The target is a TfoX/Sxy family protein from Nitrososphaerota, possibly a single domain of it.

Target sequence: MKFQKANAEMVSFFDAIAPAAGAGIEKRKMFGYPCRFVNGNLFMGLYNNNMILRLPENDRADFVKLGGKPFEPMPGRIMKEYVLVPKEMIRSRGLKAWIGRSLSYASALPPKQKKAKKKK

Starting minibinder sequence: SRATFIIYPDGEVKSPDGEEIEIVAGAYDPERDVYLLWVKLADGRIFLATIPSDVDIENEPYTAEAEEI

Structure prediction before any mutation:
């Protein structure tokens, strides 16, 4: 598995399909990849040429049936609350609906309090 | 063993000596509220940096301690 910098085309596409900042939604970056948090809870982000979404168990099971994958960044390290959206599914018409489900799920989680300082 | 790495906002990682370090994986762990970053040295050793989520990794370099796995 090769970890790559986000290319400008993928970043532009991500910004076009992701919910806009505001109403508790924040744009952040993790190791150079754009991502989105709501009330302090990560719900989506770019990862290499793929995307991750945070979803409840039943939605994760349904998404995997449609071609998604468990998020396993390292062998044996499954990040339970996430699914990986393969590159070939990122531009699919149905993806915005799954992003909406991810946002709804994360919005219902207990808010994480911002740590002191910032800002941005 | 343990090592120190400098993490840059653009996603680059370097040793304190300035050597470019390969990133092999990254994630956010909501249970521990930390970022996880896996890196691989030229000799093949893999280290895991655990970074508190309140650290500003977006705007300035951050010096992280990591443990060999």

All structures here are computed, so every effect on binding is a prediction rather than a measurement.

The first mutant combines Ala3Leu, Ile23Met and Gly26Met, and it ranks better than the start. Gly26, in the binder's third strand, offers only a backbone hydrogen bond to target Tyr47. Methionine keeps that bond and adds a side chain that nestles among target Phe3, Met30, Phe31, Tyr33 and Tyr47. Residue 23 shifts from target Phe3 to Met74, while residue 3 has no steady contact in either form. Binder Asp10, Gly11 and Val13 also engage the target's N-terminus. Filling the aromatic pocket is a plausible source of the gain, though the mutations are not separated. All three carry forward.

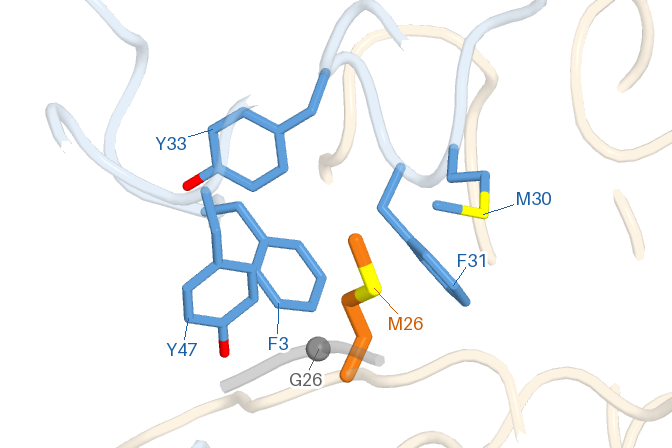
Gly26Met with target Phe3, Met30, Phe31, Tyr33 and Tyr47, showing the old side chain in gray, the new one in orange and target residues in blue. The close-ups each come from a single predicted structure, whose polar contacts are dashed; the text goes by what most predictions agree on, which may be fewer bonds.

Adding Val34Ala and Ala66Gly gives a mutant that ranks better, and it becomes the best design so far. These positions, in the fourth and sixth strands, make no steady contact with the target before or after. Binder Tyr28 gains packing against target Phe37, but the contacts do not explain how either mutation might help.

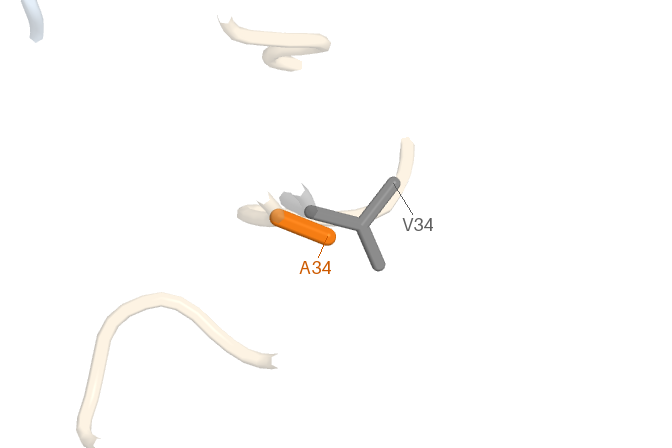
Val34Ala, with no target residue near enough to draw.

With Leu37Ala, the ranking is about the same. Leucine in the fourth strand touches target Phe3 and Phe31, whereas alanine reaches only Phe31. Binder Met23 now packs against both rings, which may compensate for the smaller side chain. Leu37 stays in the design.

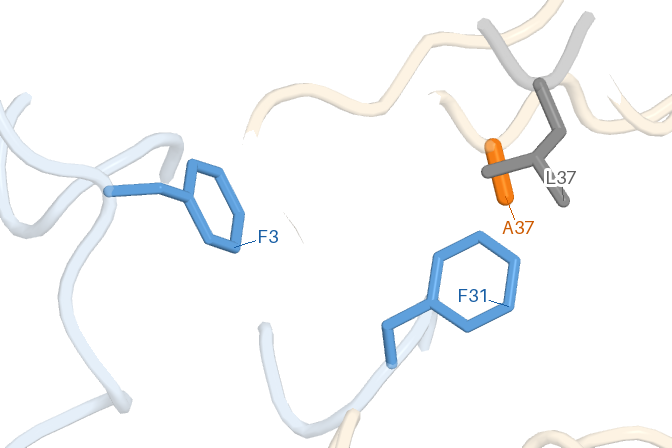
Leu37Ala beside target Phe3 and Phe31.

Ala27Arg ranks far worse and is discarded. Ala27, in the third strand, rests its methyl group against target Met79. With arginine there, the binder has no reliable modeled position, so no new contacts can be read. A long, charged side chain probably fits poorly into this close, nonpolar spot.

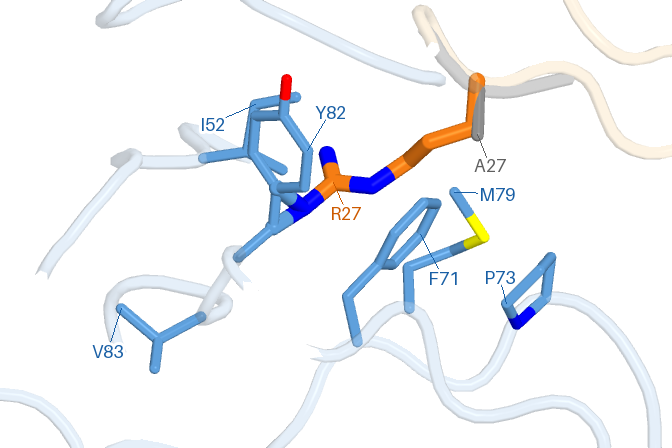
Ala27Arg with target Ile52, Phe71, Pro73, Met79, Tyr82 and Val83.

Tyr28Trp together with Ile57Phe ranks worse, and neither is kept. At position 28 in the third strand, tryptophan retains tyrosine's packing against target Phe37 and Leu42 and its backbone hydrogen bond to Tyr82, and also reaches Asn41 and Lys112. Loop residue 57 touches target Phe31 as either isoleucine or phenylalanine. The contacts do not account for the decline, but they show that touching more of the target need not improve a design.

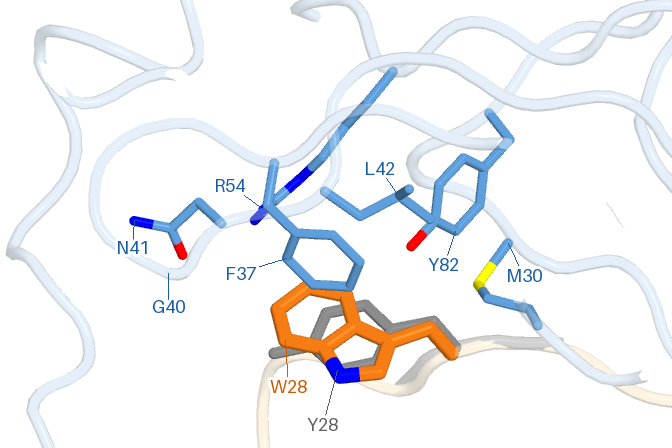
Tyr28Trp with target Met30, Phe37, Gly40, Asn41, Leu42, Arg54 and Tyr82.

The mutant carrying Gly11Phe, Met23Glu and Leu36Phe ranks far worse and is set aside. Beforehand, Gly11 in the second strand forms a backbone hydrogen bond with target Phe3, Met23 lies against target Met74 and Pro75, and Leu36 in the fourth strand grazes target Phe31 and Met79. Afterward, the binder cannot be placed with confidence. Crowding by either new ring, or a charge on a nonpolar surface, could be responsible.

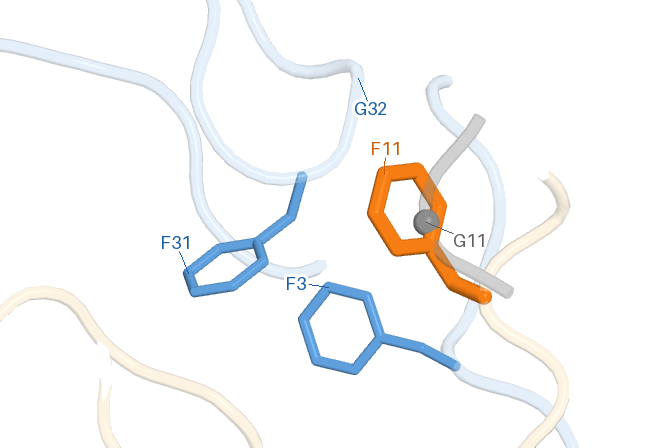
Gly11Phe with target Phe3, Phe31 and Gly32.

Glu12Arg, Tyr28Glu and Asp54Ser together rank better, making this the best design so far. Glu28 gives up tyrosine's packing against target Phe37, but still touches Leu42, hydrogen-bonds to Tyr82 and gains a salt bridge with Lys112. Residue 12 in the second strand loses its faint contact with the target's N-terminus, and loop residue 54 only brushes the target's C-terminal tail in either form. Elsewhere, binder Met23, Ala27 and Asp29 gain packing, while Asp10 and Gly11 lose their bonds to the target. Pairing an acid with Lys112 is an appealing explanation, but the credit belongs to the set.

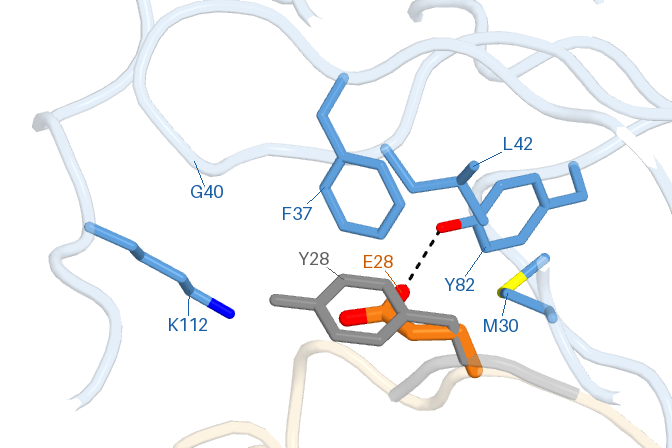
Tyr28Glu with target Met30, Phe37, Gly40, Leu42, Tyr82 and Lys112.

Ser54Tyr leaves the ranking essentially unchanged, so serine remains. Serine skims target Lys115, and tyrosine skims Ala116. This loop seems to lie at the rim of the interface, where a large ring finds little to bury itself against.

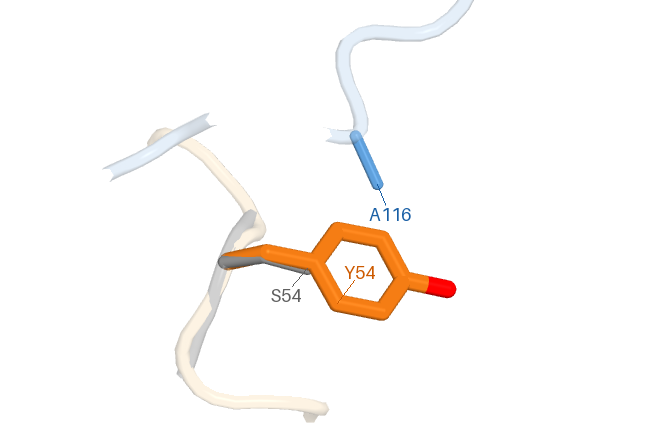
Ser54Tyr near target Ala116.

The Met23Arg mutant ranks far worse and is dropped. In the best design so far, Met23 packs against target Phe3 and Phe31. Arginine leaves both and only grazes target Met1, while binder Leu37 loses Phe31 and Ala27 loses Phe71. New contacts between the second strand and the target's N-terminus do not make up the difference. The likely lesson is that these rings favor a nonpolar partner.

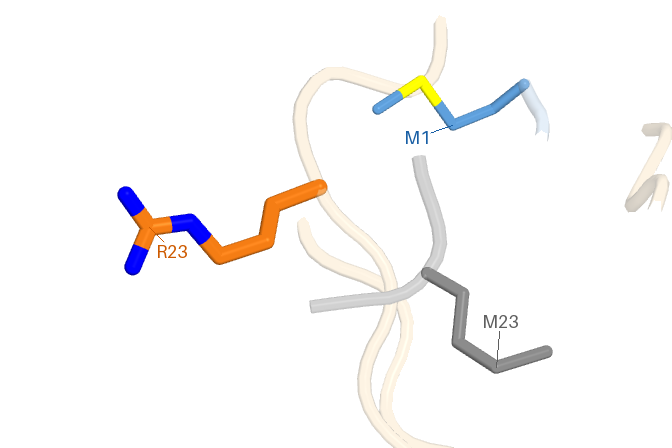
Met23Arg near target Met1, with the old binder superimposed on the new pose.

Met23Gln also ranks far worse, and methionine stays. Glutamine likewise abandons target Phe3 and Phe31 for a glancing contact with Met1, and binder Leu37 again loses Phe31. Because glutamine is uncharged and close to methionine in size, this comparison sharpens the inference: a polar tip appears enough to spoil the site, even without arginine's charge or length.

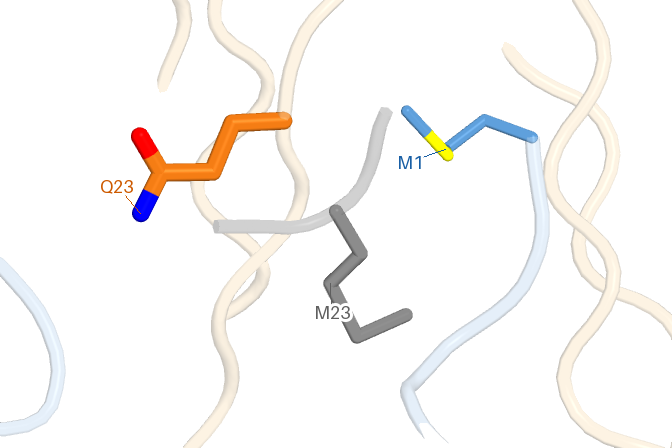
Met23Gln near target Met1, with the old binder superimposed on the new pose.

Pairing Ile7His with Glu28Arg produces a mutant that ranks far worse and is not retained. Ile7 in the first strand packs against target Phe31, and Glu28 bonds to target Tyr82 and Lys112. The mutant has no dependable modeled arrangement. Histidine brings polarity to an aromatic surface, and arginine puts a positive charge where an acid pairs with lysine, so either could be costly.

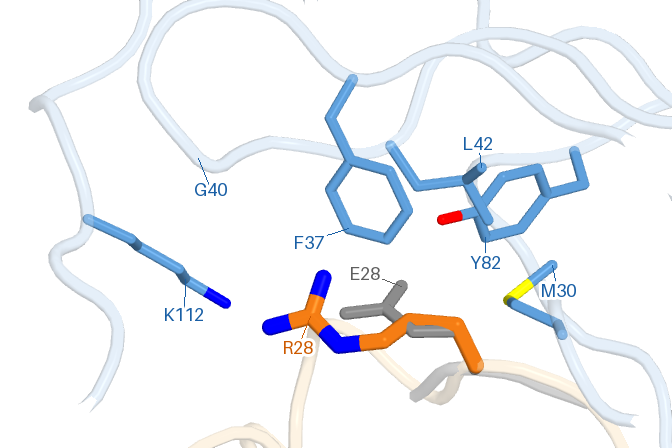
Glu28Arg with target Met30, Phe37, Gly40, Leu42, Tyr82 and Lys112, the mutant being superimposed on the earlier design's pose.

Tyr35Asp with Leu37Gln ranks far worse, and both are discarded. These fourth-strand positions keep their partners: residue 35 still touches target Met30 and Phe31, and residue 37 still touches Phe31. What changes is the chemistry. A carboxylate and an amide now face a greasy surface, probably giving up hydrogen bonds to water without replacing them.

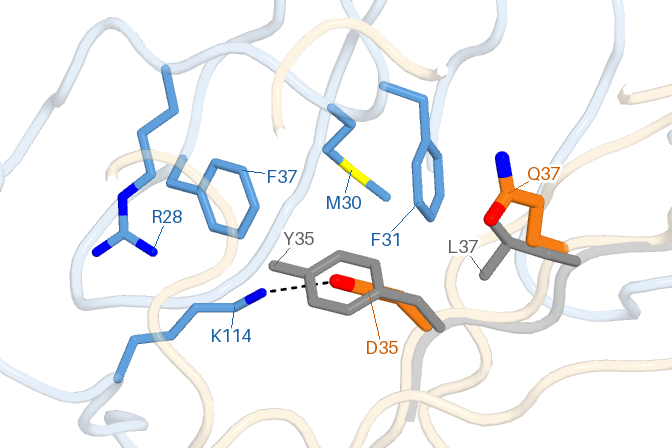
Tyr35Asp and Leu37Gln with target Arg28, Met30, Phe31, Phe37 and Lys114.

Combining Met23Gln, Glu28Tyr and Leu37Phe ranks far worse, so the best design so far stands. Gln23 again loses target Phe3 and Phe31. Tyr28 recovers target Phe37 but forfeits the Lys112 salt bridge, and binder Phe37 touches target Phe31 as leucine does. Salt bridges from binder Glu31 and Asp33 also disappear. Met23Gln is very damaging alone, so this result says little about the other two mutations except that they do not rescue it.

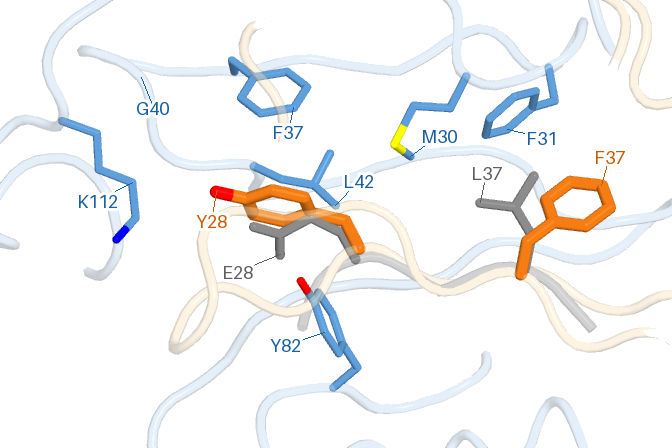
Glu28Tyr and Leu37Phe with target Met30, Phe31, Phe37, Gly40, Leu42, Tyr82 and Lys112.

Met26Phe ranks better and is carried forward. In the best design so far, Met26 touches target Phe3, Phe31 and Tyr47. Phenylalanine keeps these contacts and the backbone hydrogen bond to Tyr47, and also reaches Met30 and Tyr33. As the only mutation, it earns the credit. A broad, rigid ring probably fills this aromatic pocket more completely than a flexible methionine.

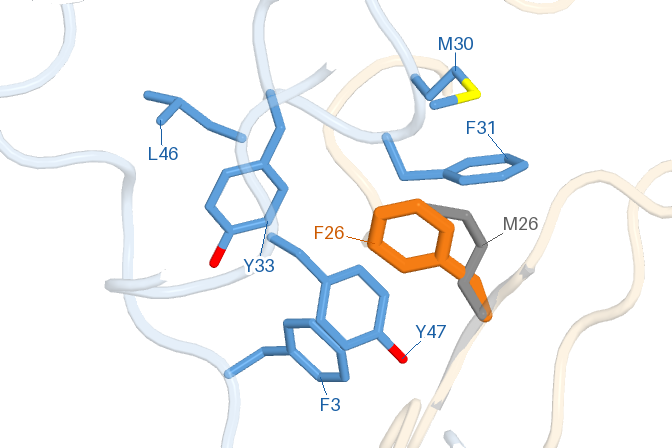
Met26Phe with target Phe3, Met30, Phe31, Tyr33, Leu46 and Tyr47.

A mutant with Val24Ala, Arg32Gly and Leu37Phe ranks far worse and goes no further. Locally, each change looks reasonable. Ala24 in the third strand packs against target Phe3, which valine only brushes. Gly32 removes a loop charge near target Arg77 and makes a backbone hydrogen bond to Lys112. Binder Phe37 adds target Phe3 to its contact with Phe31. However, binder Met23 loses Phe3, Asp29 loses Met79 and Pro30 loses Arg54. The new contacts may displace more useful ones, though no single mutation can be blamed.

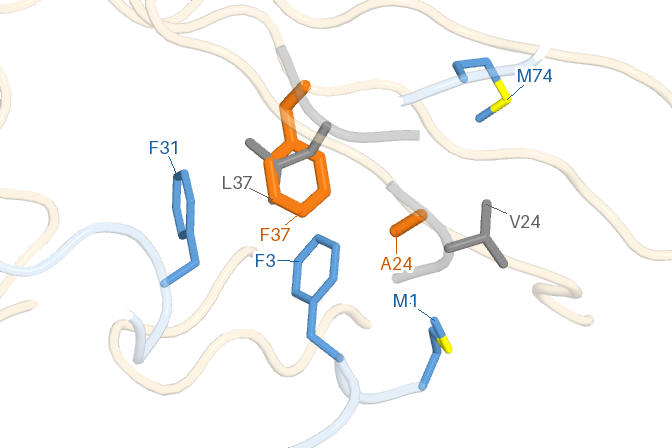
Val24Ala and Leu37Phe with target Met1, Phe3, Phe31 and Met74.

Ser54Arg plus Val55Ile ranks far worse, and neither is adopted. Both lie in a loop: residue 54 only grazes target Lys115 before and after, and residue 55 has no steady contact. Farther away, binder Met23 trades target Phe3 for Met74, while Ala25 and Ile46 lose Met74. Arginine may be repelled by the target's lysine-rich tail, or isoleucine may disturb the loop, but the local contacts do not explain so large a drop.

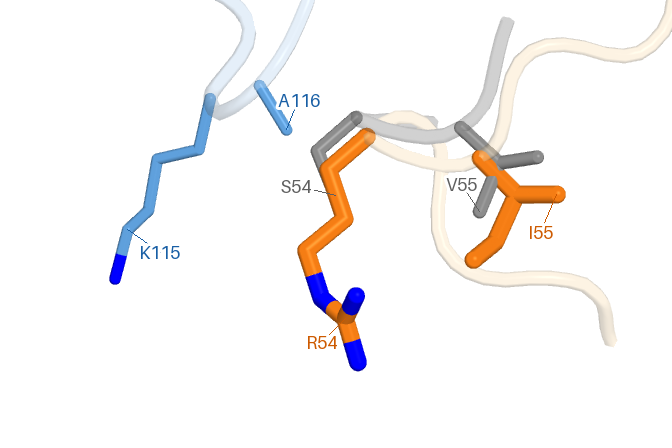
Ser54Arg and Val55Ile near target Lys115 and Ala116.

The best design overall is the one produced by Met26Phe. It ranks far better than the start, has a confidently predicted interface, and carries Ala3Leu, Glu12Arg, Ile23Met, Gly26Phe, Tyr28Glu, Val34Ala, Asp54Ser and Ala66Gly.

Final minibinder sequence: SRLTFIIYPDGRVKSPDGEEIEMVAFAEDPERDAYLLWVKLADGRIFLATIPSSVDIENEPYTAEGEEI

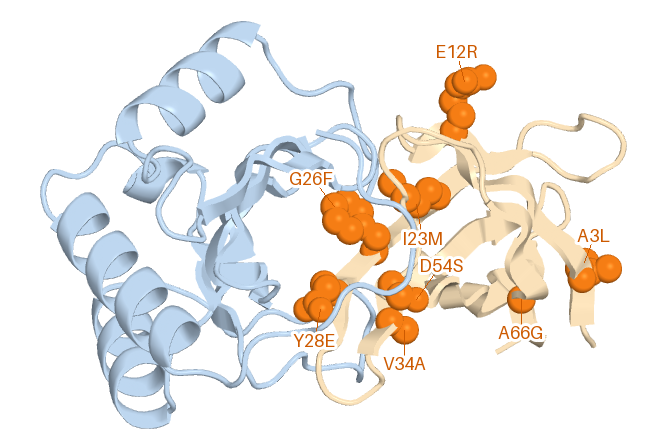
The final complex, with the target in pale blue, the binder in pale orange and side chains that differ from the start as orange spheres.

Against this target, the predictions favor a nonpolar cover for the patch around its Phe3, Met30 and Phe31. Binder position 26 does best with phenylalanine, which also reaches target Tyr33 and Tyr47 while its backbone bonds to Tyr47. Position 23 favors a nonpolar side chain such as methionine. Binder Ile7, Tyr35, Leu37, Ile51 and Ile57 complete the cover on target Phe31, and position 37 tolerates alanine.

A second nonpolar surface, formed by target Phe71, Pro73, Met74 and Met79, is met by binder Ala25, Ala27, Trp38 and Ile46, with small alanine strongly preferred over arginine at 27. At the basic edge, the favored design pairs its Glu28 and Asp33 with target Lys112 and its Glu31 with target Lys80, although these pairings are not tested in isolation.

The clearest things to avoid are polar or charged side chains at binder position 23 and arginine at 27. Combined mutations also argue, less firmly, against polar residues at 7, 35 and 37 and positive charges at 28 and 54. Extra bulk is predicted to pay off in the pocket at position 26, but mutants with larger rings at 11, 28, 36, 37, 54 or 57 bring no gain.